Reading a minibinder interface, edit by edit

A tryptophan in a loop is the most distinctive residue of this site on an NlpC/P60 domain-containing protein from Rhodospirillales. The site also includes several prolines, a glycine-containing loop, and a strand bearing both charged and nonpolar side chains.

Target sequence: MNLDEAARAYLGTPWRHLGRSTTGLDCIGLVLLAARDAGRALPDPAPYAREPQGTRLLDGILEHAVRLSSAEPGDVLLFRMGLYGGHVGIASLHPAWGVPACIHAYAPHRRVVEQPVEGELAAALIGAFRLTE

Starting minibinder, 77 residues: MSEYEKFIATMPPELAAFFLKYLDKLEARIARNGSGRPSDYERAFSSTLEDSPDLSDEQRRQAYRDAQEILILLKKQ

Structure prediction before any mutation:
Amino acid sequence: MNLDEAARAYLGTPWRHLGRSTTGLDCIGLVLLAARDAGRALPDPAPYAREPQGTRLLDGILEHAVRLSSAEPGDVLLFRMGLYGGHVGIASLHPAWGVPACIHAYAPHRRVVEQPVEGELAAALIGAFRLTE
Amino acid sequence: MSEYEKFIATMPPELAAFFLKYLDKLEARIARNGSGRPSDYERAFSSTLEDSPDLSDEQRRQAYRDAQEILILLKKQ
Repeated sequence: MNLDEAARAYLGTPWRHLGRSTTGLDCIGLVLLAARDAGRALPDPAPYAREPQGTRLLDGILEHAVRLSSAEPGDVLLFRMGLYGGHVGIASLHPAWGVPACIHAYAPHRRVVEQPVEGELAAALIGAFRLTE
Repeated sequence: MSEYEKFIATMPPELAAFFLKYLDKLEARIARNGSGRPSDYERAFSSTLEDSPDLSDEQRRQAYRDAQEILILLKKQ
């Protein structure tokens, strides 16, 4: 089962700092639970402050992945939001729009969403990573 | 009857009412903007959630899942 398929089960879950359950998830929590559901255990970097922590917070997770020049559905997407914020999501093909999308627990939307990677989100994209065995 | 209207007809009353309100807001946004971009759908949905404070957390999660299906059915027309 691919990460995007696993992640879609969490659509609509409320965003919660350090959330790791169906009652609340943050961006890292979604990746950890989707990976778990797809049969992979990733290291959890929690606890971490609510303020932006940069991309180094994700190093432990990304050690289990190969960096790619372009994303395919199921890959992990890394974003830099503003000057300091690291953010992650899961690449997908949007089932309604047919375009590259991201499934992520996204604080501005207060929930897990699947949205096209365009505009500000596309501009913030800094990497795509495929989880290895 | 359209496929999305048939889908709404299968919903519990609270969710059916939610989606009828959502479609009204969506139609108004598309008419105002002259096109239907993904953001128009998102903002119509968010506005409908704001206008529906009585939905339980489970109903809101179900609304998010059903919204994806509604969008798929709308785009097939």

All structures and binding outcomes here come from computation, not measurement. Each mutant is made from the best design so far, called the parent, and compared with it. Edits always refer to the binder. The first parent is the starting design, which has no reliable placement on the target.

Mutant 1. E42G removes a glutamate side chain from the binder's third helix, where no contacts can yet be assigned. The modelled interaction gets weaker, and the edit is dropped. The mutant cannot be placed reliably either, so contacts offer no explanation, although glycine's flexibility may destabilize the helix.

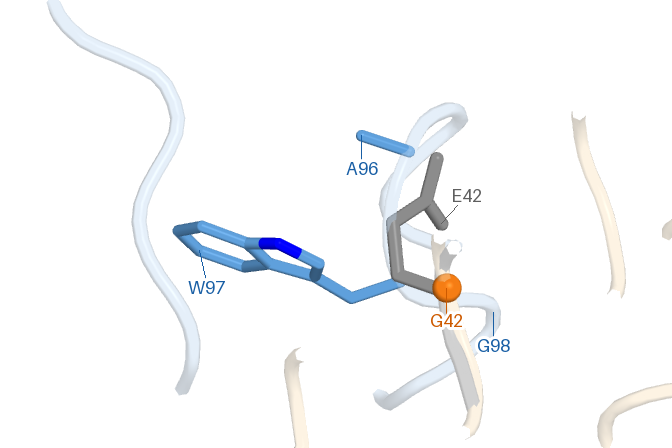
E42G near target Ala96, Trp97 and Gly98, with the old binder laid onto the new pose, the old side chain gray, the new residue orange and the target blue. These views use one predicted model apiece and draw its polar contacts as dashes; the description keeps to bonds found in a majority of the models.

Mutant 2. K75R exchanges lysine for arginine in the fourth helix, again with no known partner on the target. The modelled interaction is essentially unchanged, and the starting design remains the parent. The edit preserves the positive charge, and the binder's placement stays uncertain.

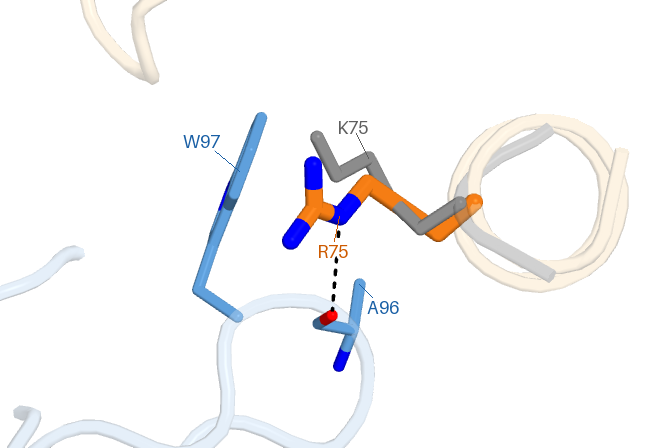
K75R with target Ala96 and Trp97.

Mutant 3. G36L+S52N+K75R combines that arginine with edits at two loop positions, none of the three having defined contacts. The modelled interaction gets stronger, and all three edits are carried forward. The binder now takes a definite position, with Arg75 lying against target Ala96 and Trp97, while its Leu36 and Asn52 make no lasting contact. Since K75R alone made no difference, the loop edits probably contribute, perhaps by changing how the helices sit.

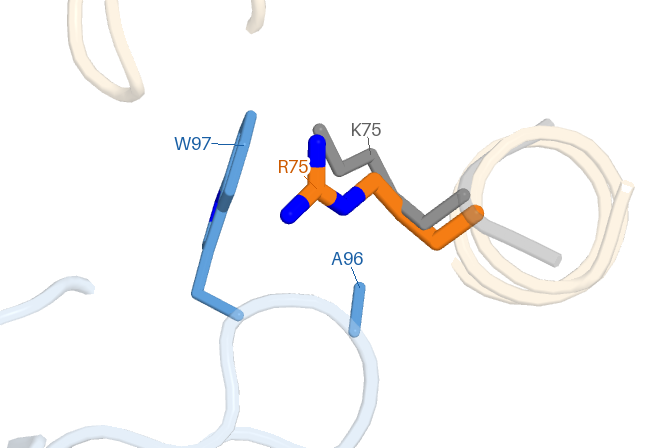
The K75R edit beside target Ala96 and Trp97.

Mutant 4. P38I replaces a third-helix proline that rests against target Trp97 and Pro116. The result is a weaker modelled interaction, so Pro38 stays. The mutant has no dependable pose. Isoleucine is also nonpolar, which suggests that proline's compact ring or constrained backbone offers something beyond hydrophobicity.

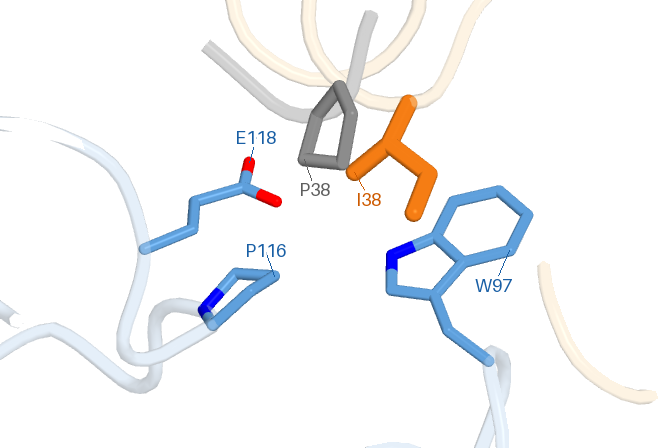
P38I with target Trp97, Pro116 and Glu118.

Mutant 5. R61E+Q68I+I72Y alters the fourth helix. In the parent, Arg61 touches target Gly12, Thr13 and Thr22; Gln68 touches target Pro95 and hydrogen-bonds to target Glu114; and Ile72 meets target Pro95 and Ala96. The modelled interaction becomes much weaker, and the parent is kept. No clear placement survives. The charge reversal, the loss of a polar group and the added bulk could each be responsible.

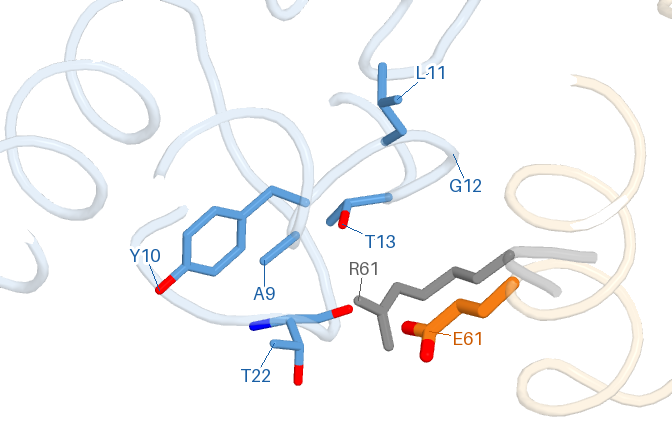
R61E, with the mutant laid onto the parent's pose, near target Ala9 through Thr13 and Thr22.

Mutant 6. S47E puts glutamate in place of a third-helix serine that has no consistent contact with the target. The modelled interaction strengthens, making this the parent. Glu47 finds no steady partner either, and binder Gln68 loses its contacts with target Pro95 and Glu114. The contacts do not explain the gain; glutamate's greater preference for helices is one possibility.

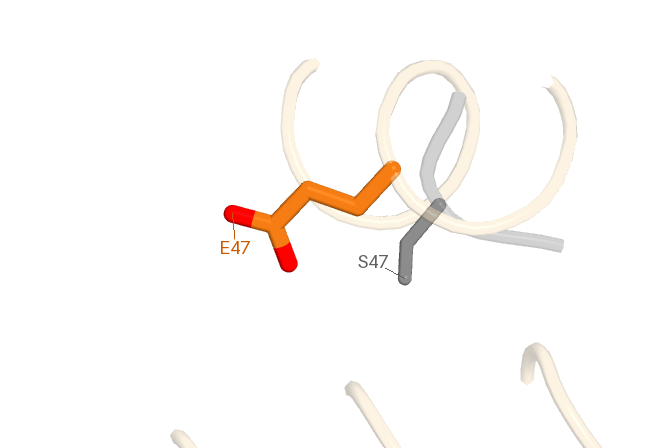
S47E, with no target residue near enough to draw.

Mutant 7. S46D changes the neighbouring serine, which hydrogen-bonds to target Arg111. This gives a stronger modelled interaction, and the edit is kept. Asp46 forms a salt bridge with target Arg111 and both touches and hydrogen-bonds to target His109, while a backbone hydrogen bond between binder Glu42 and that arginine disappears. A short acidic side chain probably suits this spot because it can pair with the positive charge and reach the histidine at once.

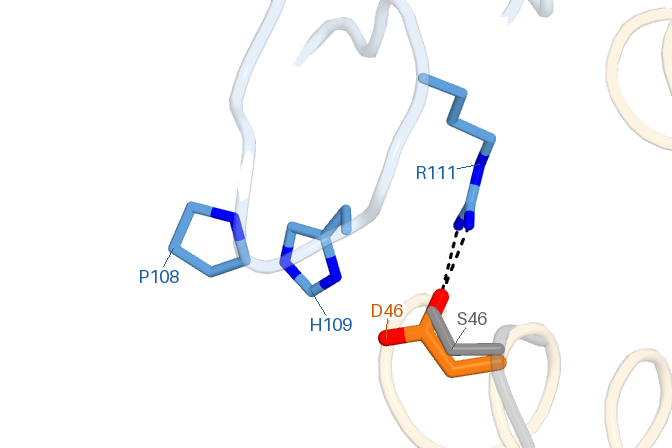
S46D with target Pro108, His109 and Arg111.

Mutant 8. Y64F removes the hydroxyl from a fourth-helix tyrosine that sits against target Leu11, Gly12, Arg111 and Val113 and hydrogen-bonds to the backbone of target Glu114. The modelled interaction weakens sharply, so Tyr64 stays. Although the aromatic ring remains, the binder can no longer be placed with confidence. The hydroxyl may help locate the ring by offering a polar partner to the target's strand.

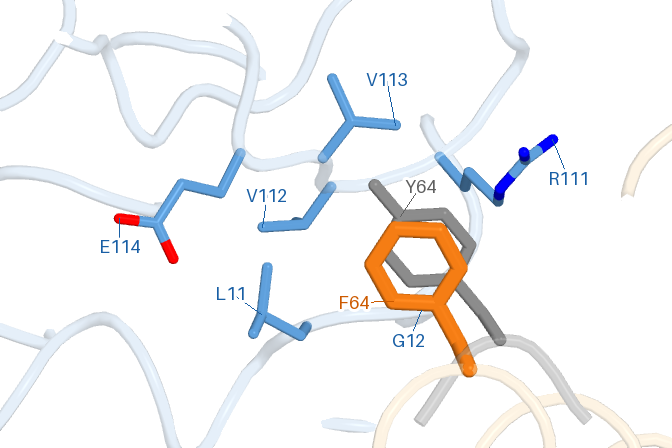
Y64F among target Leu11, Gly12 and Arg111 through Glu114.

Mutant 9. F45E+R61H+R65L spans the third and fourth helices. Phe45 leans on target Arg111, Arg61 touches target Gly12, and Arg65 hydrogen-bonds to the backbone of target Ala9. A much weaker modelled interaction follows, and the edits are discarded. The pose is now uncertain. Leucine's side chain cannot donate a hydrogen bond and glutamate offers no aromatic face, but neither loss is tested separately.

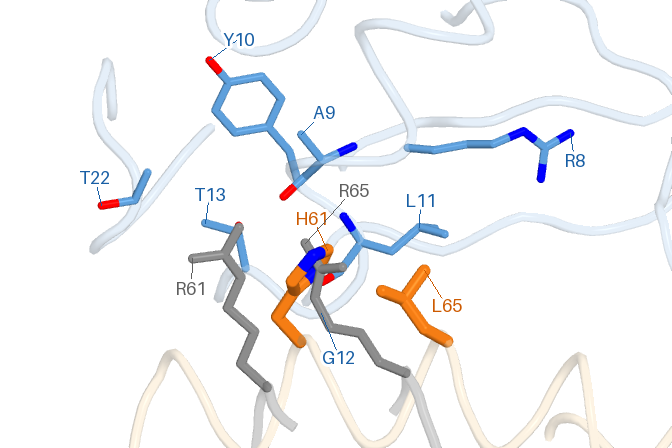
R61H and R65L with target Arg8 through Thr13 and Thr22.

Mutant 10. F7Y+R61T+R65K edits the same two arginines, which meet target Gly12 and Ala9, along with first-helix Phe7, which has no steady target contact. The modelled interaction gets stronger, and this mutant becomes the parent. Thr61 touches target Gly12 and adds a hydrogen bond to its backbone. Lys65 preserves the bond to the backbone of target Ala9 and also lies against target Leu11, while binder Tyr7 stays out of the interface. Shorter polar side chains may fit this stretch of backbone more closely, though no single edit can be credited.

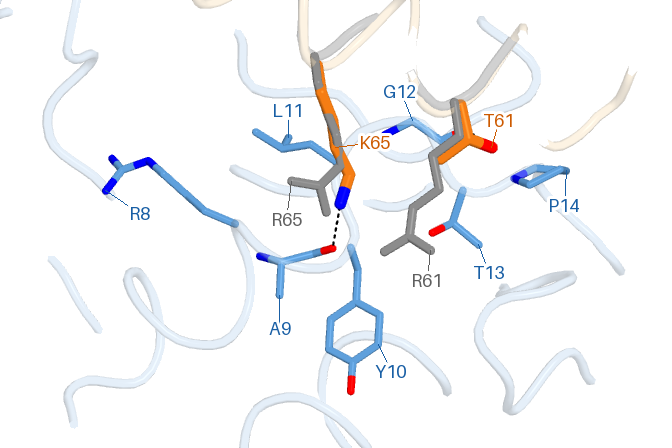
R61T and R65K with target Arg8 through Pro14.

Mutant 11. Y41H+F45W+L71V changes three packing residues: Tyr41 against target Trp97, Phe45 against target Arg111, and fourth-helix Leu71 against target Ala96 and Trp97. The modelled interaction is far weaker, and the parent stands. His41 and Val71 still reach target Trp97, but Val71 misses the alanine and Trp45 only grazes the arginine. Binder Asp46 and Tyr64 lose their hydrogen bonds to target His109 and Glu114, while binder Leu36 and Gln68 gain contacts with target Trp97 and Glu114, respectively. Together, the altered sizes seem to shift the binder into a poorer fit.

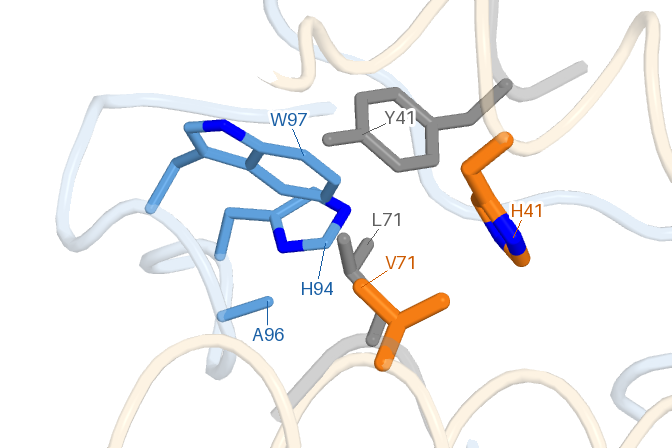
L71V and Y41H with target His94, Ala96 and Trp97.

Mutant 12. T10G+Y64E+R75K replaces first-helix Thr10, which lacks a regular target partner; Tyr64, which bridges the target's Leu11 loop and Val113 strand; and Arg75, which lies on target Ala96 and Trp97 and now hydrogen-bonds to that alanine's backbone. These edits greatly weaken the modelled interaction and are dropped. No trustworthy pose remains. Given mutant 8, exchanging the tyrosine for a charged side chain is a likely cause, although the other edits may contribute.

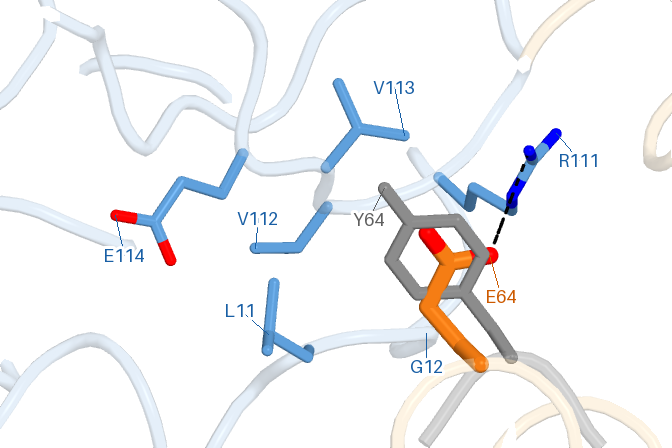
Y64E with target Leu11, Gly12 and Arg111 through Glu114.

Mutant 13. F18V shrinks a second-helix phenylalanine that makes no sustained contact with the target. The modelled interaction grows stronger, and Val18 is carried forward. The valine also stays out of the interface, but binder Asp46 regains packing against target His109 that had lapsed in the parent. The effect is presumably indirect, perhaps an adjustment in how the binder's helices fit together.

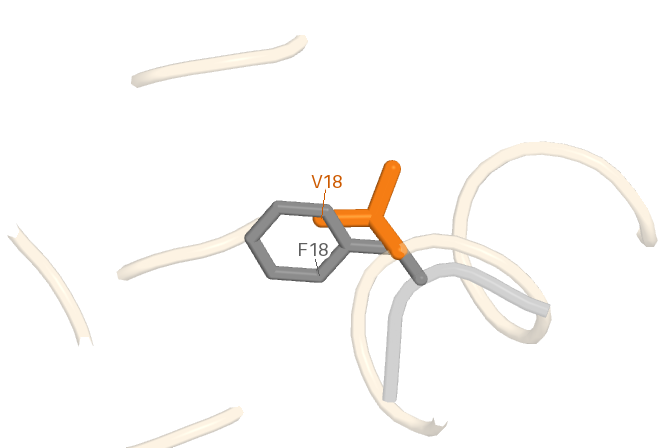
F18V, with no target residue within drawing distance.

Mutant 14. D46E+D57N+R75A lengthens Asp46, the partner of target His109 and Arg111; neutralizes fourth-helix Asp57, which touches target Pro14; and trims Arg75 at target Ala96 and Trp97. The modelled interaction comes out much weaker, leaving the parent in place. Glu46 holds no steady contact, Asn57 merely brushes target Arg111, and Ala75 keeps its packing without the hydrogen bond. Binder Glu42 loses target Arg111 and Val113, and binder Pro38 loses target Pro116, although the binder's Thr61 and Gln68 gain contacts. Negative charge alone appears insufficient at position 46, but the three effects cannot be separated.

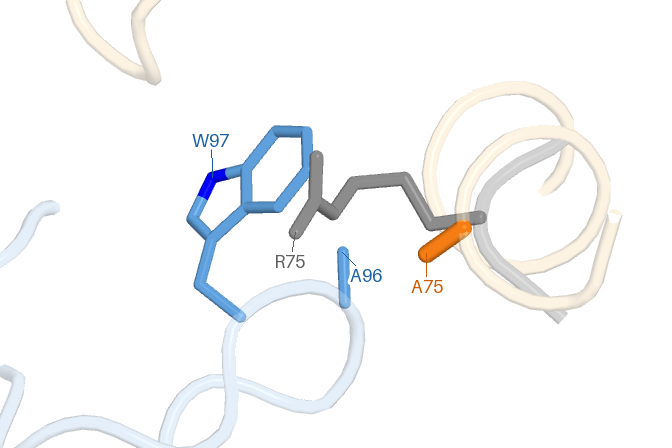
R75A with target Ala96 and Trp97.

Mutant 15. P38D+D46K+R75K changes the proline lying on target Trp97 and Pro116, the aspartate paired with target His109 and Arg111, and the arginine bonded to the backbone of target Ala96. The modelled interaction gets far weaker, and none is kept. The binder has no settled position. Lys46 would plausibly repel target Arg111, and Asp38 would bring charge to a nonpolar patch.

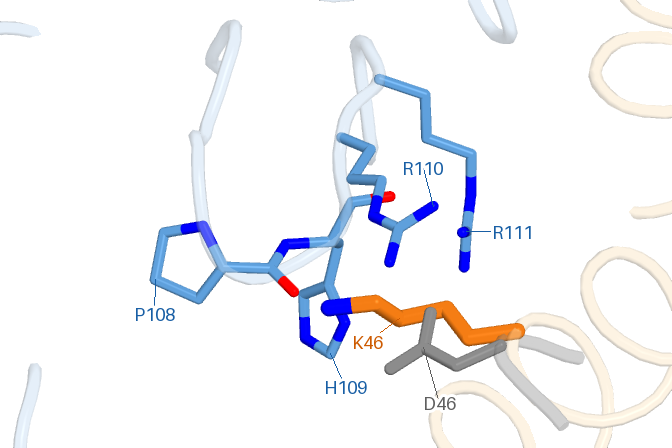
D46K, with the mutant laid onto the parent's pose, near target Pro108, His109, Arg110 and Arg111.

Mutant 16. P38I+Y41H+R75T edits three residues that all touch target Trp97, with Pro38 also meeting target Pro116 and Arg75 bonding to target Ala96. The modelled interaction weakens greatly, and the parent is retained. Ile38 and His41 preserve their predecessors' contacts, and Thr75 keeps the backbone bond but misses the tryptophan. Elsewhere, binder Glu42 loses its salt bridge to target Arg111, and binder Asp46 and Asp57 stop packing against target His109 and Pro14, while binder Gln68 gains a bond to target Glu114. Changes around the tryptophan seem to spread across the interface.

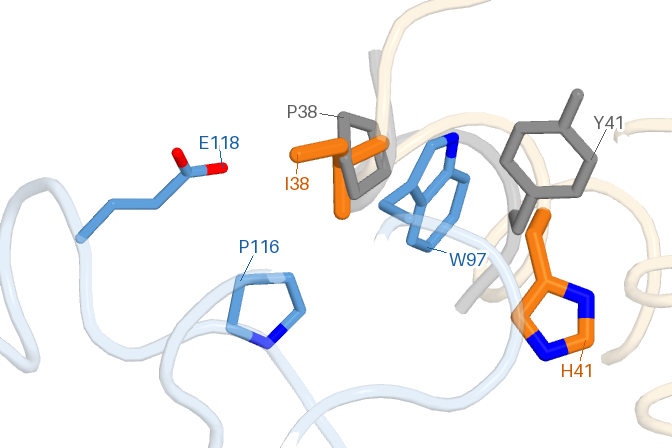
P38I and Y41H with target Trp97, Pro116 and Glu118.

Mutant 17. Y64F+L71K+R75A replaces Tyr64, nestled against target Leu11, Gly12, Arg111 and Val113, together with Leu71 and Arg75, both on target Ala96 and Trp97. The outcome is a much weaker modelled interaction, and the edits are set aside. No reliable pose emerges. Y64F was already costly alone, and Lys71 adds charge at a nonpolar contact. In this parent, however, Tyr64 no longer shows its bond to target Glu114, so that bond may not fully explain the preference for tyrosine.

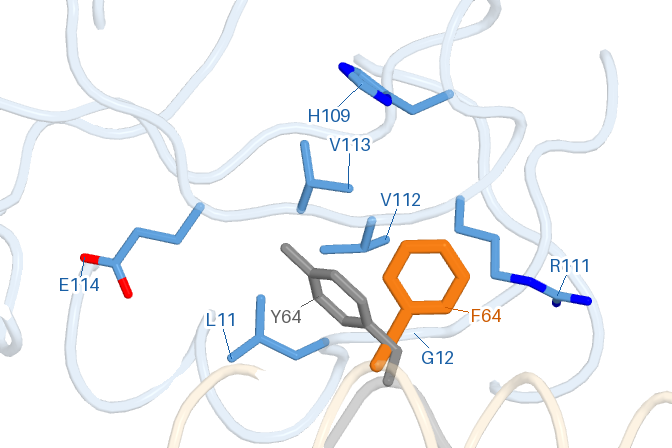
Y64F with target Leu11, Gly12, His109 and Arg111 through Glu114.

Mutant 18. E42D+Y64E+K65R alters the same tyrosine along with Glu42, which forms a salt bridge with target Arg111 and touches target Val113, and Lys65, which bonds to the backbone of target Ala9 and Leu11. The modelled interaction is again far weaker, and the parent is unchanged. The placement becomes uncertain. Two edits conserve charge, making Y64E the likeliest cause, though their altered reach could also matter.

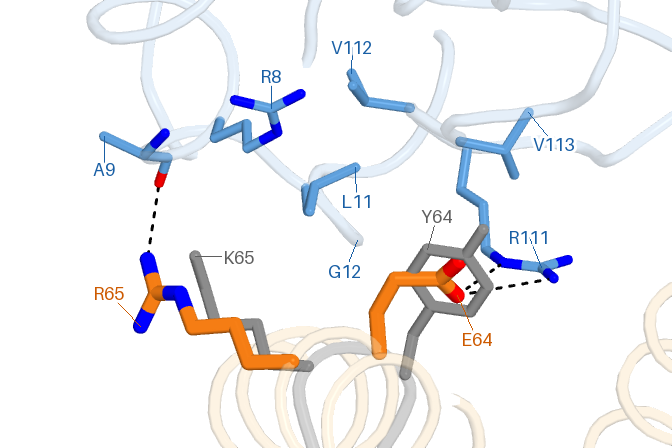
Y64E and K65R with target Arg8, Ala9, Leu11, Gly12 and Arg111 through Val113.

Mutant 19. L71Q puts a polar amide in place of the leucine that rests on target Ala96 and Trp97. This single edit makes the modelled interaction much weaker, so Leu71 stays. The binder loses its defined pose. Glutamine is broadly similar in size, which points to leucine's nonpolar, branched surface as the feature that matters.

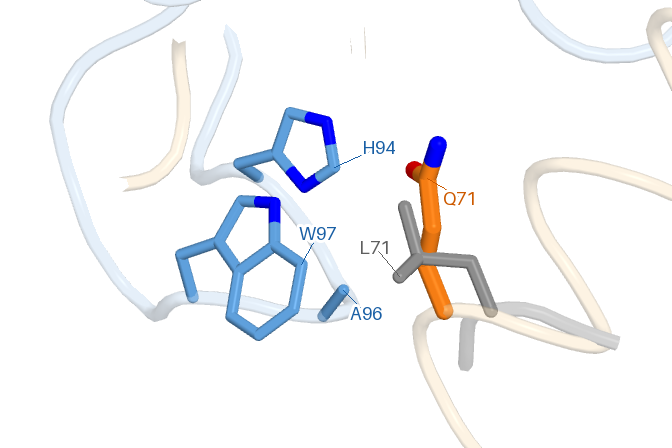
L71Q with target His94, Ala96 and Trp97.

The best design overall is mutant 13, whose modelled interaction is far stronger than that of the starting design and whose interface is predicted with confidence. It carries F7Y+F18V+G36L+S46D+S47E+S52N+R61T+R65K+K75R.

Final sequence: MSEYEKYIATMPPELAAVFLKYLDKLEARIARNGSLRPSDYERAFDETLEDNPDLSDEQRTQAYKDAQEILILLRKQ

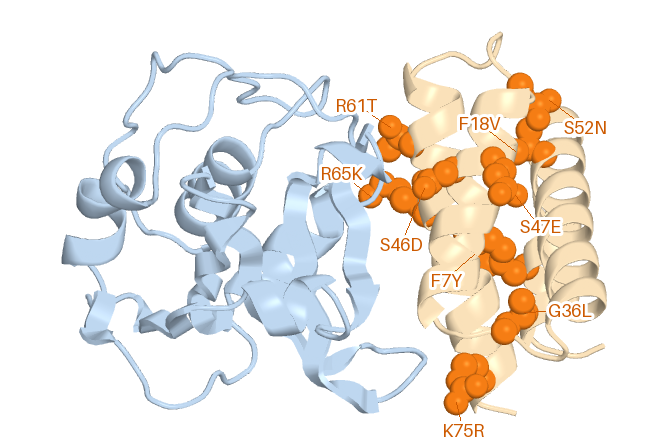
The final complex, with the target pale blue, the binder pale orange and the side chains that differ from the start shown as orange spheres.

The predictions favor a binder whose third and fourth helices cover three neighbouring patches. Around target Trp97, they favor close, largely nonpolar packing from binder Pro38, Tyr41 and Leu71, with Ile72 alongside on target Pro95 and Ala96. Binder Arg75 is long enough to lie on the tryptophan while bonding to the loop's backbone. Single edits support the proline and leucine most directly.

At target His109 and Arg111, the predictions favor a short acid at binder position 46, accompanied by the salt bridge from Glu42 and the aromatic face of Phe45. Along target Ala9 through Pro14, they favor side chains that can hydrogen-bond to backbone, as binder Thr61 and Lys65 do, with Asp57 resting on the proline. Binder Tyr64 links these two patches, and every mutant that replaces it has a much weaker modelled interaction.

The changes to avoid, on these predictions, are removing the hydroxyl of binder Tyr64, making position 71 polar and giving up Pro38. Combined edits also argue, less directly, against a longer or positive side chain at position 46. Outside the interface, the predictions favor binder Glu47 and Val18, probably for the way they support the helices that meet the target.